Design review of a minibinder against the bacterial UPF0251 protein BWY34_00285

Target sequence: MLLEKKKRLLGSKMKKSSNFVLLDFKIMARPRRFKRICFNPSVDYFKPRGIPLNSLKVVELSFEEMETLRLKDVRKMDQIDAAKEMNTSQSTFQRILSSAREKVSFALVNGYAIKIIKE

Starting binder sequence: QSEDELYLMIIAIIINMAIEDEKNKEDKKFLKEVFKEAQEEKDPDEETIERLKQKLKKNEDNIYIKGLIKMLS

The predicted pose of the binder on its target:
């Protein structure tokens, strides 16, 4: 019973996250009132605890970079399906994912904040 | 609420990258179990994060896990 609740909630959360990012990506070229910022309207960073953000160097991830990470590294989708979900080619998806992973690795090793930005 | 969602997502991403870097078969299997817990947790709280941190200390030699523990501390 409890396990079934967790399973249902997890699936719903992942669906919503995927839809939100895709919708936000589509709106980025349109007036703000047609746009919905689905996963970071109030918070757009990940940082070491105990240090103010203003004291940290920052590595910037675009929405596209974050979406490739989410689809590949969180959702564990194969690359063909993930690229299709983003409406892009496999080679473009791999290039963005490689850049995103490198940025995350760099931030971790150097203790930098990661900030999600719109480009 | 959205901060928790982003936080959990980044944690899961880092754990998955650590799994790919991990050479020890048993440690990799254990990290996959931790990843699943992070992936399934809807509303992380301080207790959940601390539990994940304690489990991840078994793999502190992994460069990704070492960095993540610092960020969670």
């Amino acid at each position: 019973m409890l396990l079934e609740k967790k399973k249902r909630l997890l699936g719903s959360k992942m669906k919503k996250s995927s839809n939100f990012v895709l919708l936000d990506f589509k709106i980025m070229a349109r007036p703000r009132r047609f746009k919905r910022i689905c996963f970071n309207p109030s918070v757009d960073y990940f940082k070491p605890r105990g240090i103010p953000l203003n004291s940290l160097k920052v590595v910037e991830l675009s929405f596209e970079e974050m979406e490739t990470l989410r689809l590949k590294d969180v959702r564990k989708m194969d690359q063909i399906d993930a690229a299709k979900e983003m409406n892009t080619s496999q080679s473009t998806f791999q290039r963005i994912l490689s850049s995103a992973r490198e940025k995350v690795s760099f931030a971790l090793v150097n203790g930098y904040a990661i900030k999600i930005i719109k480009e | 609420q959205s901060e928790d969602e982003l936080y959990l997502m980044i944690i899961a991403i880092i754990i998955n990258m650590a799994i790919e870097d991990e050479k020890n078969k048993e440690d990799k299997k254990f990290l996959k179990e931790v990843f699943k817990e992070a992936q399934e947790e809807k509303d992380p709280d301080e207790e959940t994060i601390e539990r994940l941190k304690q489990k991840l200390k078994k793999n502190e030699d992994n460069i990704y896990i070492k960095g993540l523990i610092k960020m969670l501390s």

Every structure and binding outcome here was predicted by computation, and none was measured.

Design 1. Variant Y7S/Y64V was predicted to lower affinity sharply relative to its parent, the starting binder. Y7, on binder helix 1, had rested against target F46, while Y64, on helix 4, had hydrogen-bonded to target S105 and touched L108. The variant could not be placed reliably. Shrinking two aromatic side chains probably removed useful packing, though neither change could be singled out.

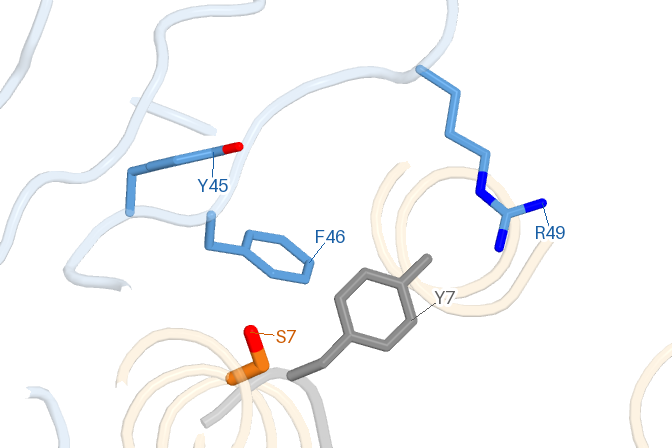
Y7S laid onto the parent's pose near target Y45, F46 and R49, with the old side chain gray, the new one orange and target residues blue. Each close-up shows one of several predicted models, with close polar atoms joined by dashes; the text counts only contacts that most of the models share.

Design 2. The binder bearing E5L and S73Q outperformed the parent in the predictions and replaced it. Position 5, on helix 1, went from grazing target K13 to having no consistent partner, and the binder's last residue still only brushed target R49. Elsewhere, binder L72 gained packing on target F46, while contacts with target S42 and F39 disappeared. These differences did not clearly explain the gain.

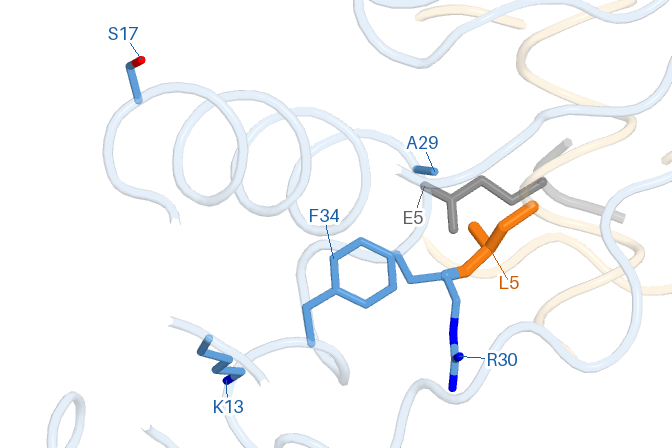
E5L with target K13, S17, A29, R30 and F34.

Design 3. The M9L variant was expected to bind far less tightly than the parent. M9, on helix 1, had lain against target F25, M66 and R70. Leucine kept the last two but traded F25 for V74, and the binder shifted, losing its Y7 hydrogen bond to the target K47 backbone. Both side chains are hydrophobic, so methionine's reach and flexibility probably mattered.

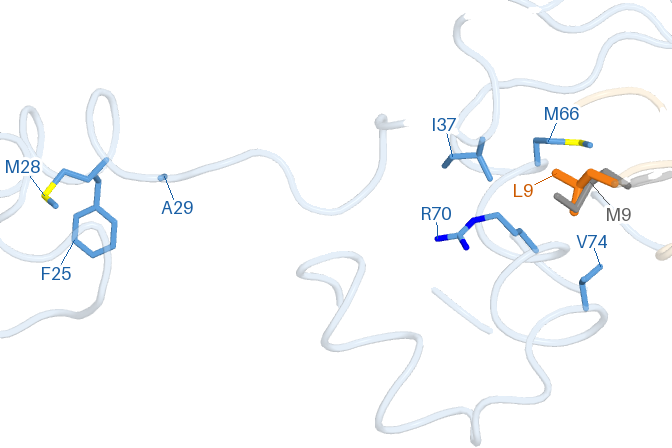
M9L with target F25, M66, R70 and V74.

Design 4. Honestly, the L5Y/I10L mutant looked like a large step backward in the model. On helix 1, Y5 found target L23 where leucine had lacked a regular partner, and L10 touched target F46 and M66 as isoleucine had. The binder nevertheless moved, losing contacts from its L6, Y7 and I13 to target Y45, K47 and D73, respectively. Either change could have unsettled the helix.

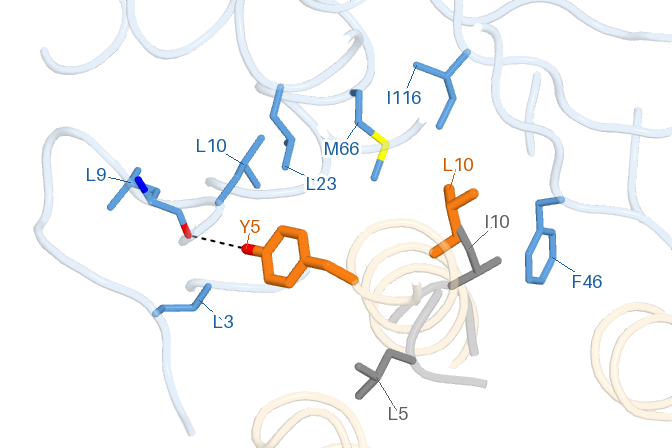
L5Y and I10L near target L23, F46 and M66, with the parent laid onto the new pose.

Design 5. Variant E20D/M71G was computed to be strongly affinity-lowering. E20, on helix 1, had formed a salt bridge with target R101 despite lying near the like-charged D73. M71, on helix 4, had nestled among target F46, K47, P48 and L108. No dependable pose emerged. Aspartate's shorter reach may have contributed, as may glycine's missing side chain and tendency to loosen helices.

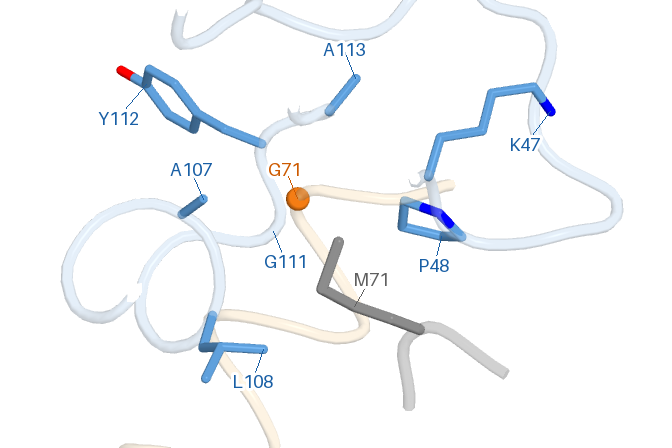
M71G laid onto the parent's pose near target K47, P48 and L108.

Design 6. The binder bearing Y7K and N16L fell far short of the parent in the predictions. On helix 1, Y7 had engaged target F46 and the K47 backbone, and N16 had hydrogen-bonded to target D73 and K76. The variant's placement was uncertain. Lysine lacks the aromatic face and a leucine side chain cannot hydrogen-bond, so either loss was a plausible cause.

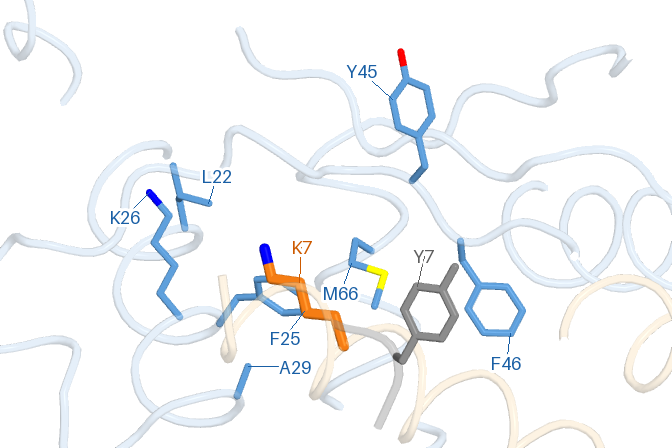
Y7K laid onto the parent's pose near target Y45, F46 and M66.

Design 7. The I10N/L72A variant was expected to bind much more weakly than the parent. I10, on helix 1, had packed against target F46 and M66, and L72, on helix 4, had also met F46. The model found no convincing arrangement. A polar amide and a small methyl group probably covered this hydrophobic patch poorly.

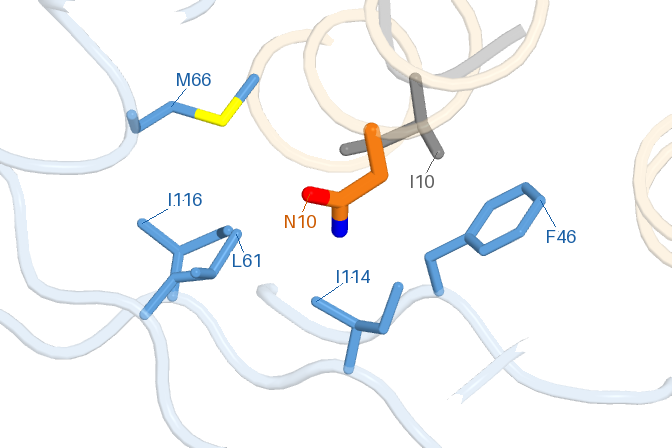
I10N laid onto the parent's pose near target F46, L61, M66, I114 and I116.

Design 8. The M9D/Q73L mutant looked like a step backward in predicted binding. On helix 1, D9 made a salt bridge with target R70 but gave up methionine's contacts with F25 and M66. The binder's terminal L73 leaned on target R49, which glutamine had only grazed. The pose shifted, and binder L72 left target F46. The new charge pair apparently did not repay the lost packing, though the two changes were not separated.

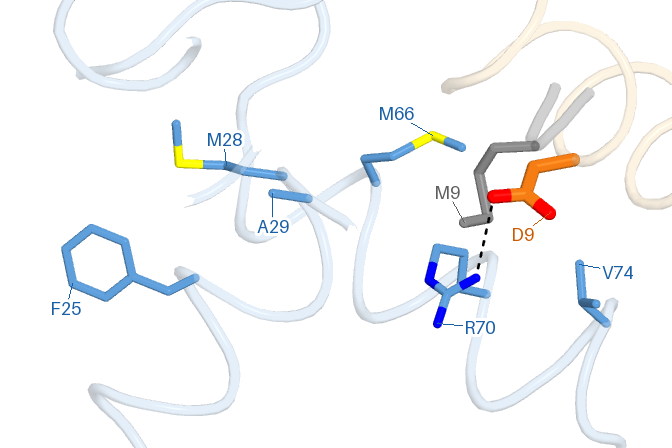
M9D with target F25, M66, R70 and V74.

Design 9. Variant S2F/Q39Y was predicted to reduce affinity greatly. S2, at the start of helix 1, had lacked a lasting contact in the parent, whereas Q39, on helix 2, had hydrogen-bonded to the target V74 backbone. No trustworthy pose was obtained. A bulky ring may have disrupted that bond, but an effect of F2 could not be excluded.

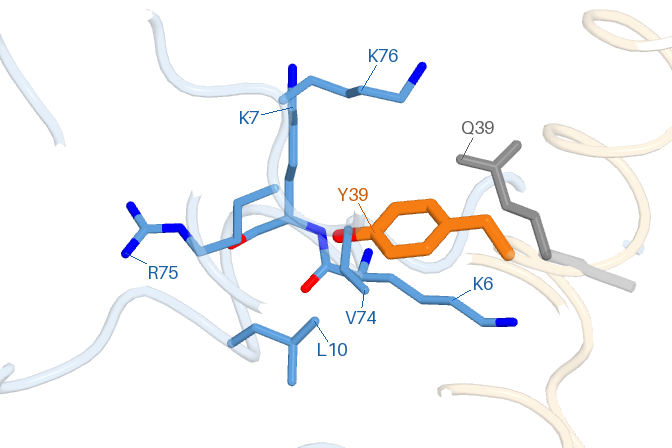
Q39Y with target V74, R75 and K76.

Design 10. The binder bearing A12L and I14V outperformed the parent in the model, and both helix 1 changes were carried forward. A12 had only skimmed target D73 and V74, whereas leucine packed against V74. Binder V14 kept isoleucine's contact with target L108 but no longer reached V104. Better coverage of target V74 was a possible explanation, although neither change was tested alone.

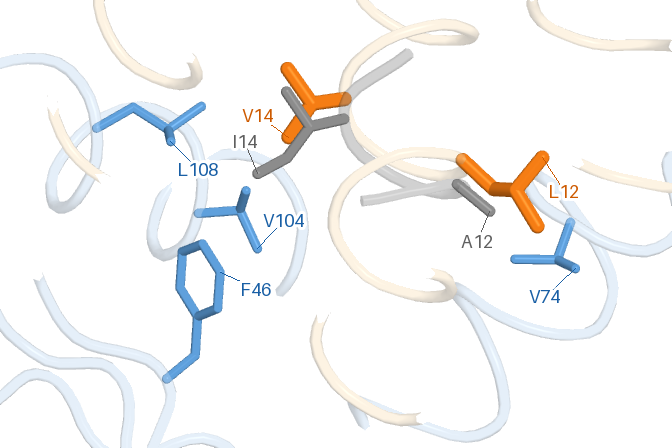
I14V and A12L with target F46, V74, V104 and L108.

Design 11. The S2Y/M71F variant was expected to hold the target far less tightly than the parent. On helix 1, the previously unengaged position 2 reached target F20. On helix 4, F71 retained methionine's partners and added a backbone hydrogen bond to target R49. However, the binder shifted, and its M17, F35 and L72 lost target V104, V74 and F46, respectively. Accommodating one or both rings may have cost more than the local contacts gave.

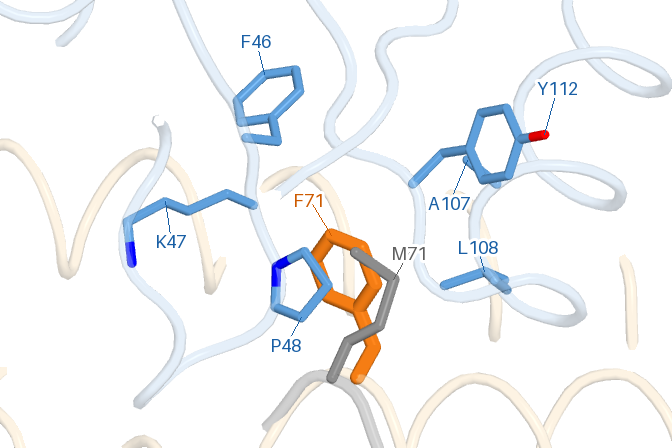
M71F with target F46, K47, P48 and L108.

Design 12. Frankly, the M17K/F35Y mutant looked like a major setback in the predictions. M17, on helix 1, had lain across target R101, V104 and S105, and F35, on helix 2, against target D73, V74 and K76. The variant had no reliable placement. Lysine may have been repelled by target R101, and the tyrosine hydroxyl may have been costly to bury.

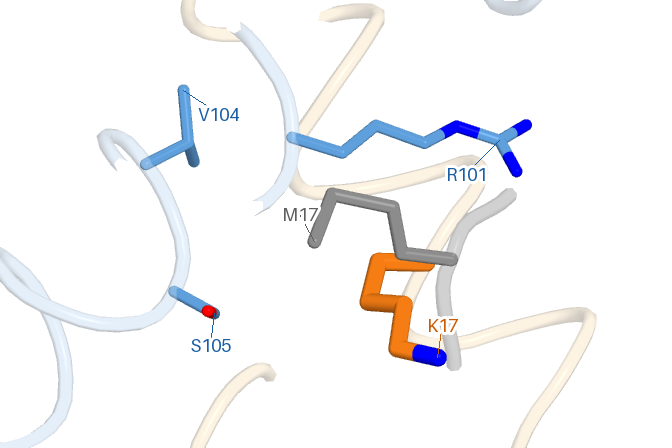
M17K laid onto the parent's pose near target R101, V104 and S105.

Design 13. Variant L72H was modelled as strongly affinity-lowering. Leucine, on helix 4, had packed against target F46, but histidine lay against R49 instead. Binder Y7 lost its own contact with target R49, while binder E3 gained one with target V43. The more polar ring probably suited the edge of the hydrophobic patch less well than leucine.

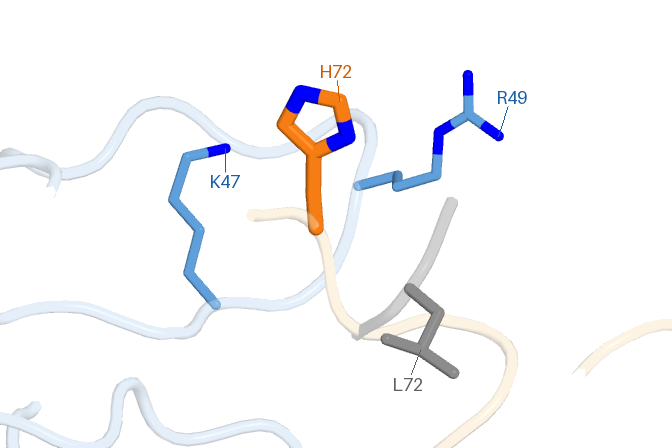
L72H near target K47 and R49, with the parent laid onto the new pose.

Design 14. The binder bearing I10F surpassed the parent in predicted binding and became the new parent. On helix 1, I10 had by then touched only target F46. Phenylalanine kept that contact and extended to target L61, M66 and I114, while binder E3 picked up target V43. The larger ring apparently filled a hydrophobic pocket that isoleucine had left partly empty.

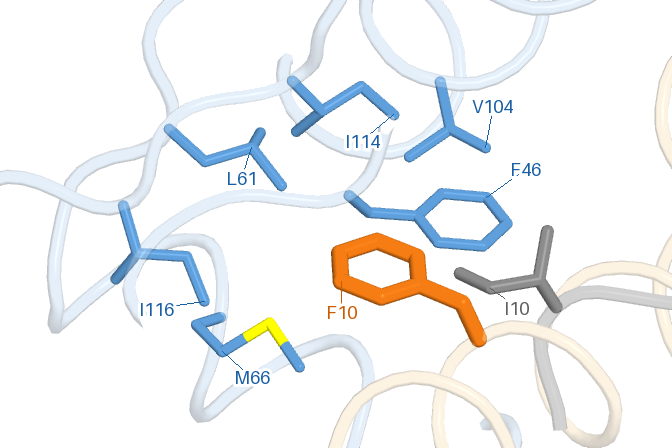
I10F with target F46, L61, M66 and I114.

Design 15. The Y7R variant was expected to bind about as well as the parent, which was retained. On helix 1, arginine preserved tyrosine's packing against target F46 and R49, but lost the bond to the K47 backbone and brought like charge near R49. In the shifted pose, binder E46 formed a salt bridge with target R49 and binder L68 met target F46, while binder L6 left target V43. The gains and losses may have cancelled.

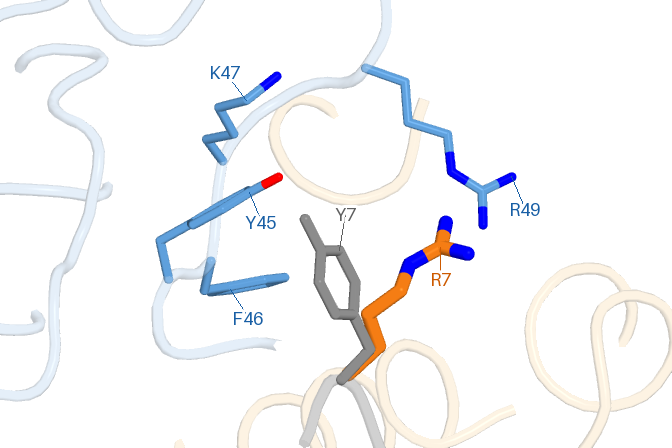
Y7R with target Y45, F46, K47 and R49.

Design 16. Honestly, the L12M/L72F mutant looked like a long step backward in computed binding. M12, on helix 1, touched target V74 as leucine had. F72, on helix 4, packed against target F46, which L72 had only brushed in this parent. The contacts did not explain the loss.

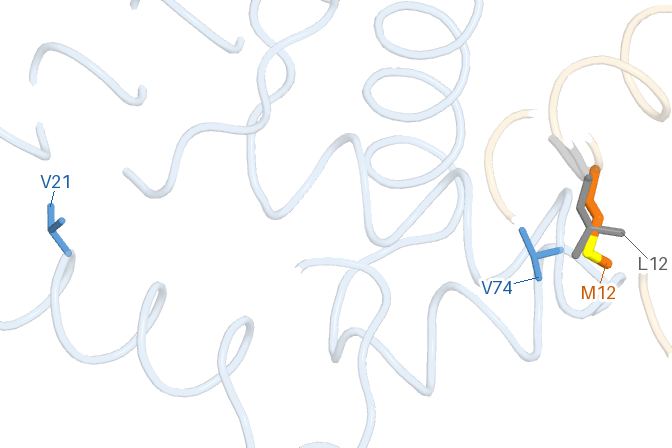
L12M with target V21 and V74.

Design 17. Variant Y64L/K70Y was predicted to be affinity-enhancing, and both helix 4 changes were kept. L64 maintained tyrosine's packing against target S105, while Y70 settled against target P48, which lysine had scarcely reached. Aromatic rings often pack well on proline, which may have helped, but the credit belonged to the pair.

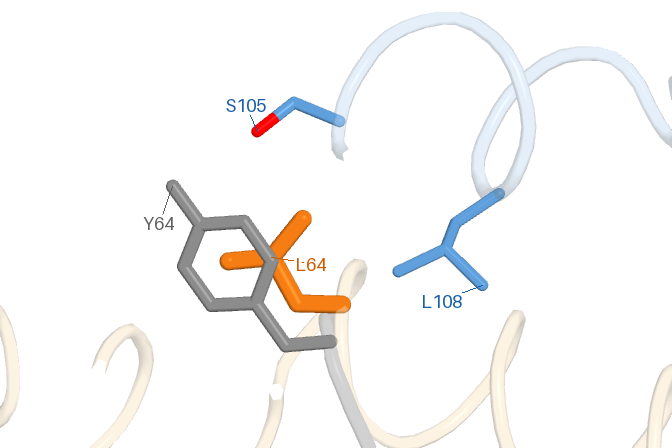
Y64L with target S105 and L108.

The best design overall was design 17, which carried E5L, I10F, A12L, I14V, Y64L, K70Y and S73Q. It was predicted to bind far better than the starting binder, with a confidently modelled interface.

Final binder sequence: QSEDLLYLMFILIVINMAIEDEKNKEDKKFLKEVFKEAQEEKDPDEETIERLKQKLKKNEDNILIKGLIYMLQ

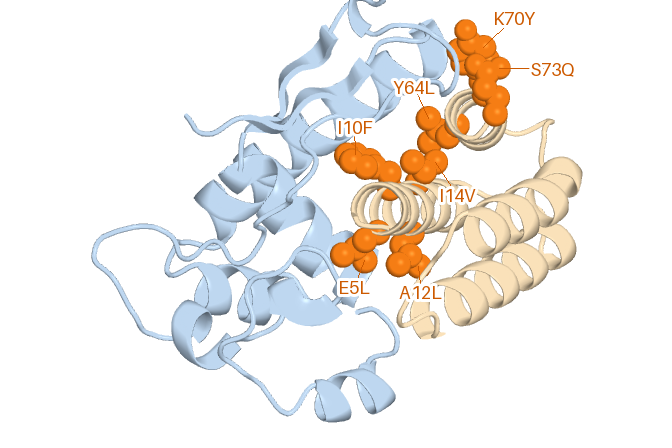
The whole final complex, with the target pale blue, the binder pale orange and side chains that differ from the start shown as orange spheres.

The predictions favored a hydrophobic face on binder helix 1. The clearest single gain was phenylalanine at position 10, among target F46, L61, M66 and I114. Beside it, flexible methionine at 9 did better than leucine, and either tyrosine or arginine at 7 covered target F46 and R49. Binder L6, L12, I13, V14 and M17 extended this face across target Y45, V74, L108 and V104.

On helix 4, the favored set was leucine at 64, tyrosine at 70 against target P48, methionine at 71 between target F46 and L108, and leucine at 72. Polar contacts bordered the packing: binder N16 with target D73, E20 with target R101, Q39 with the target V74 backbone, and E3 and D4 with target R49. Most of these preferences rested on paired changes or on modelled contacts alone.

The predictions argued most directly against M9L and L72H. They also disfavored designs that put small or polar side chains at binder positions 9, 10 or 71, lysine at 17, or aromatic rings at 2, 39, 71 or 72, although each of these came with a second change. New local contacts brought no predicted gain when the binder shifted and lost established ones.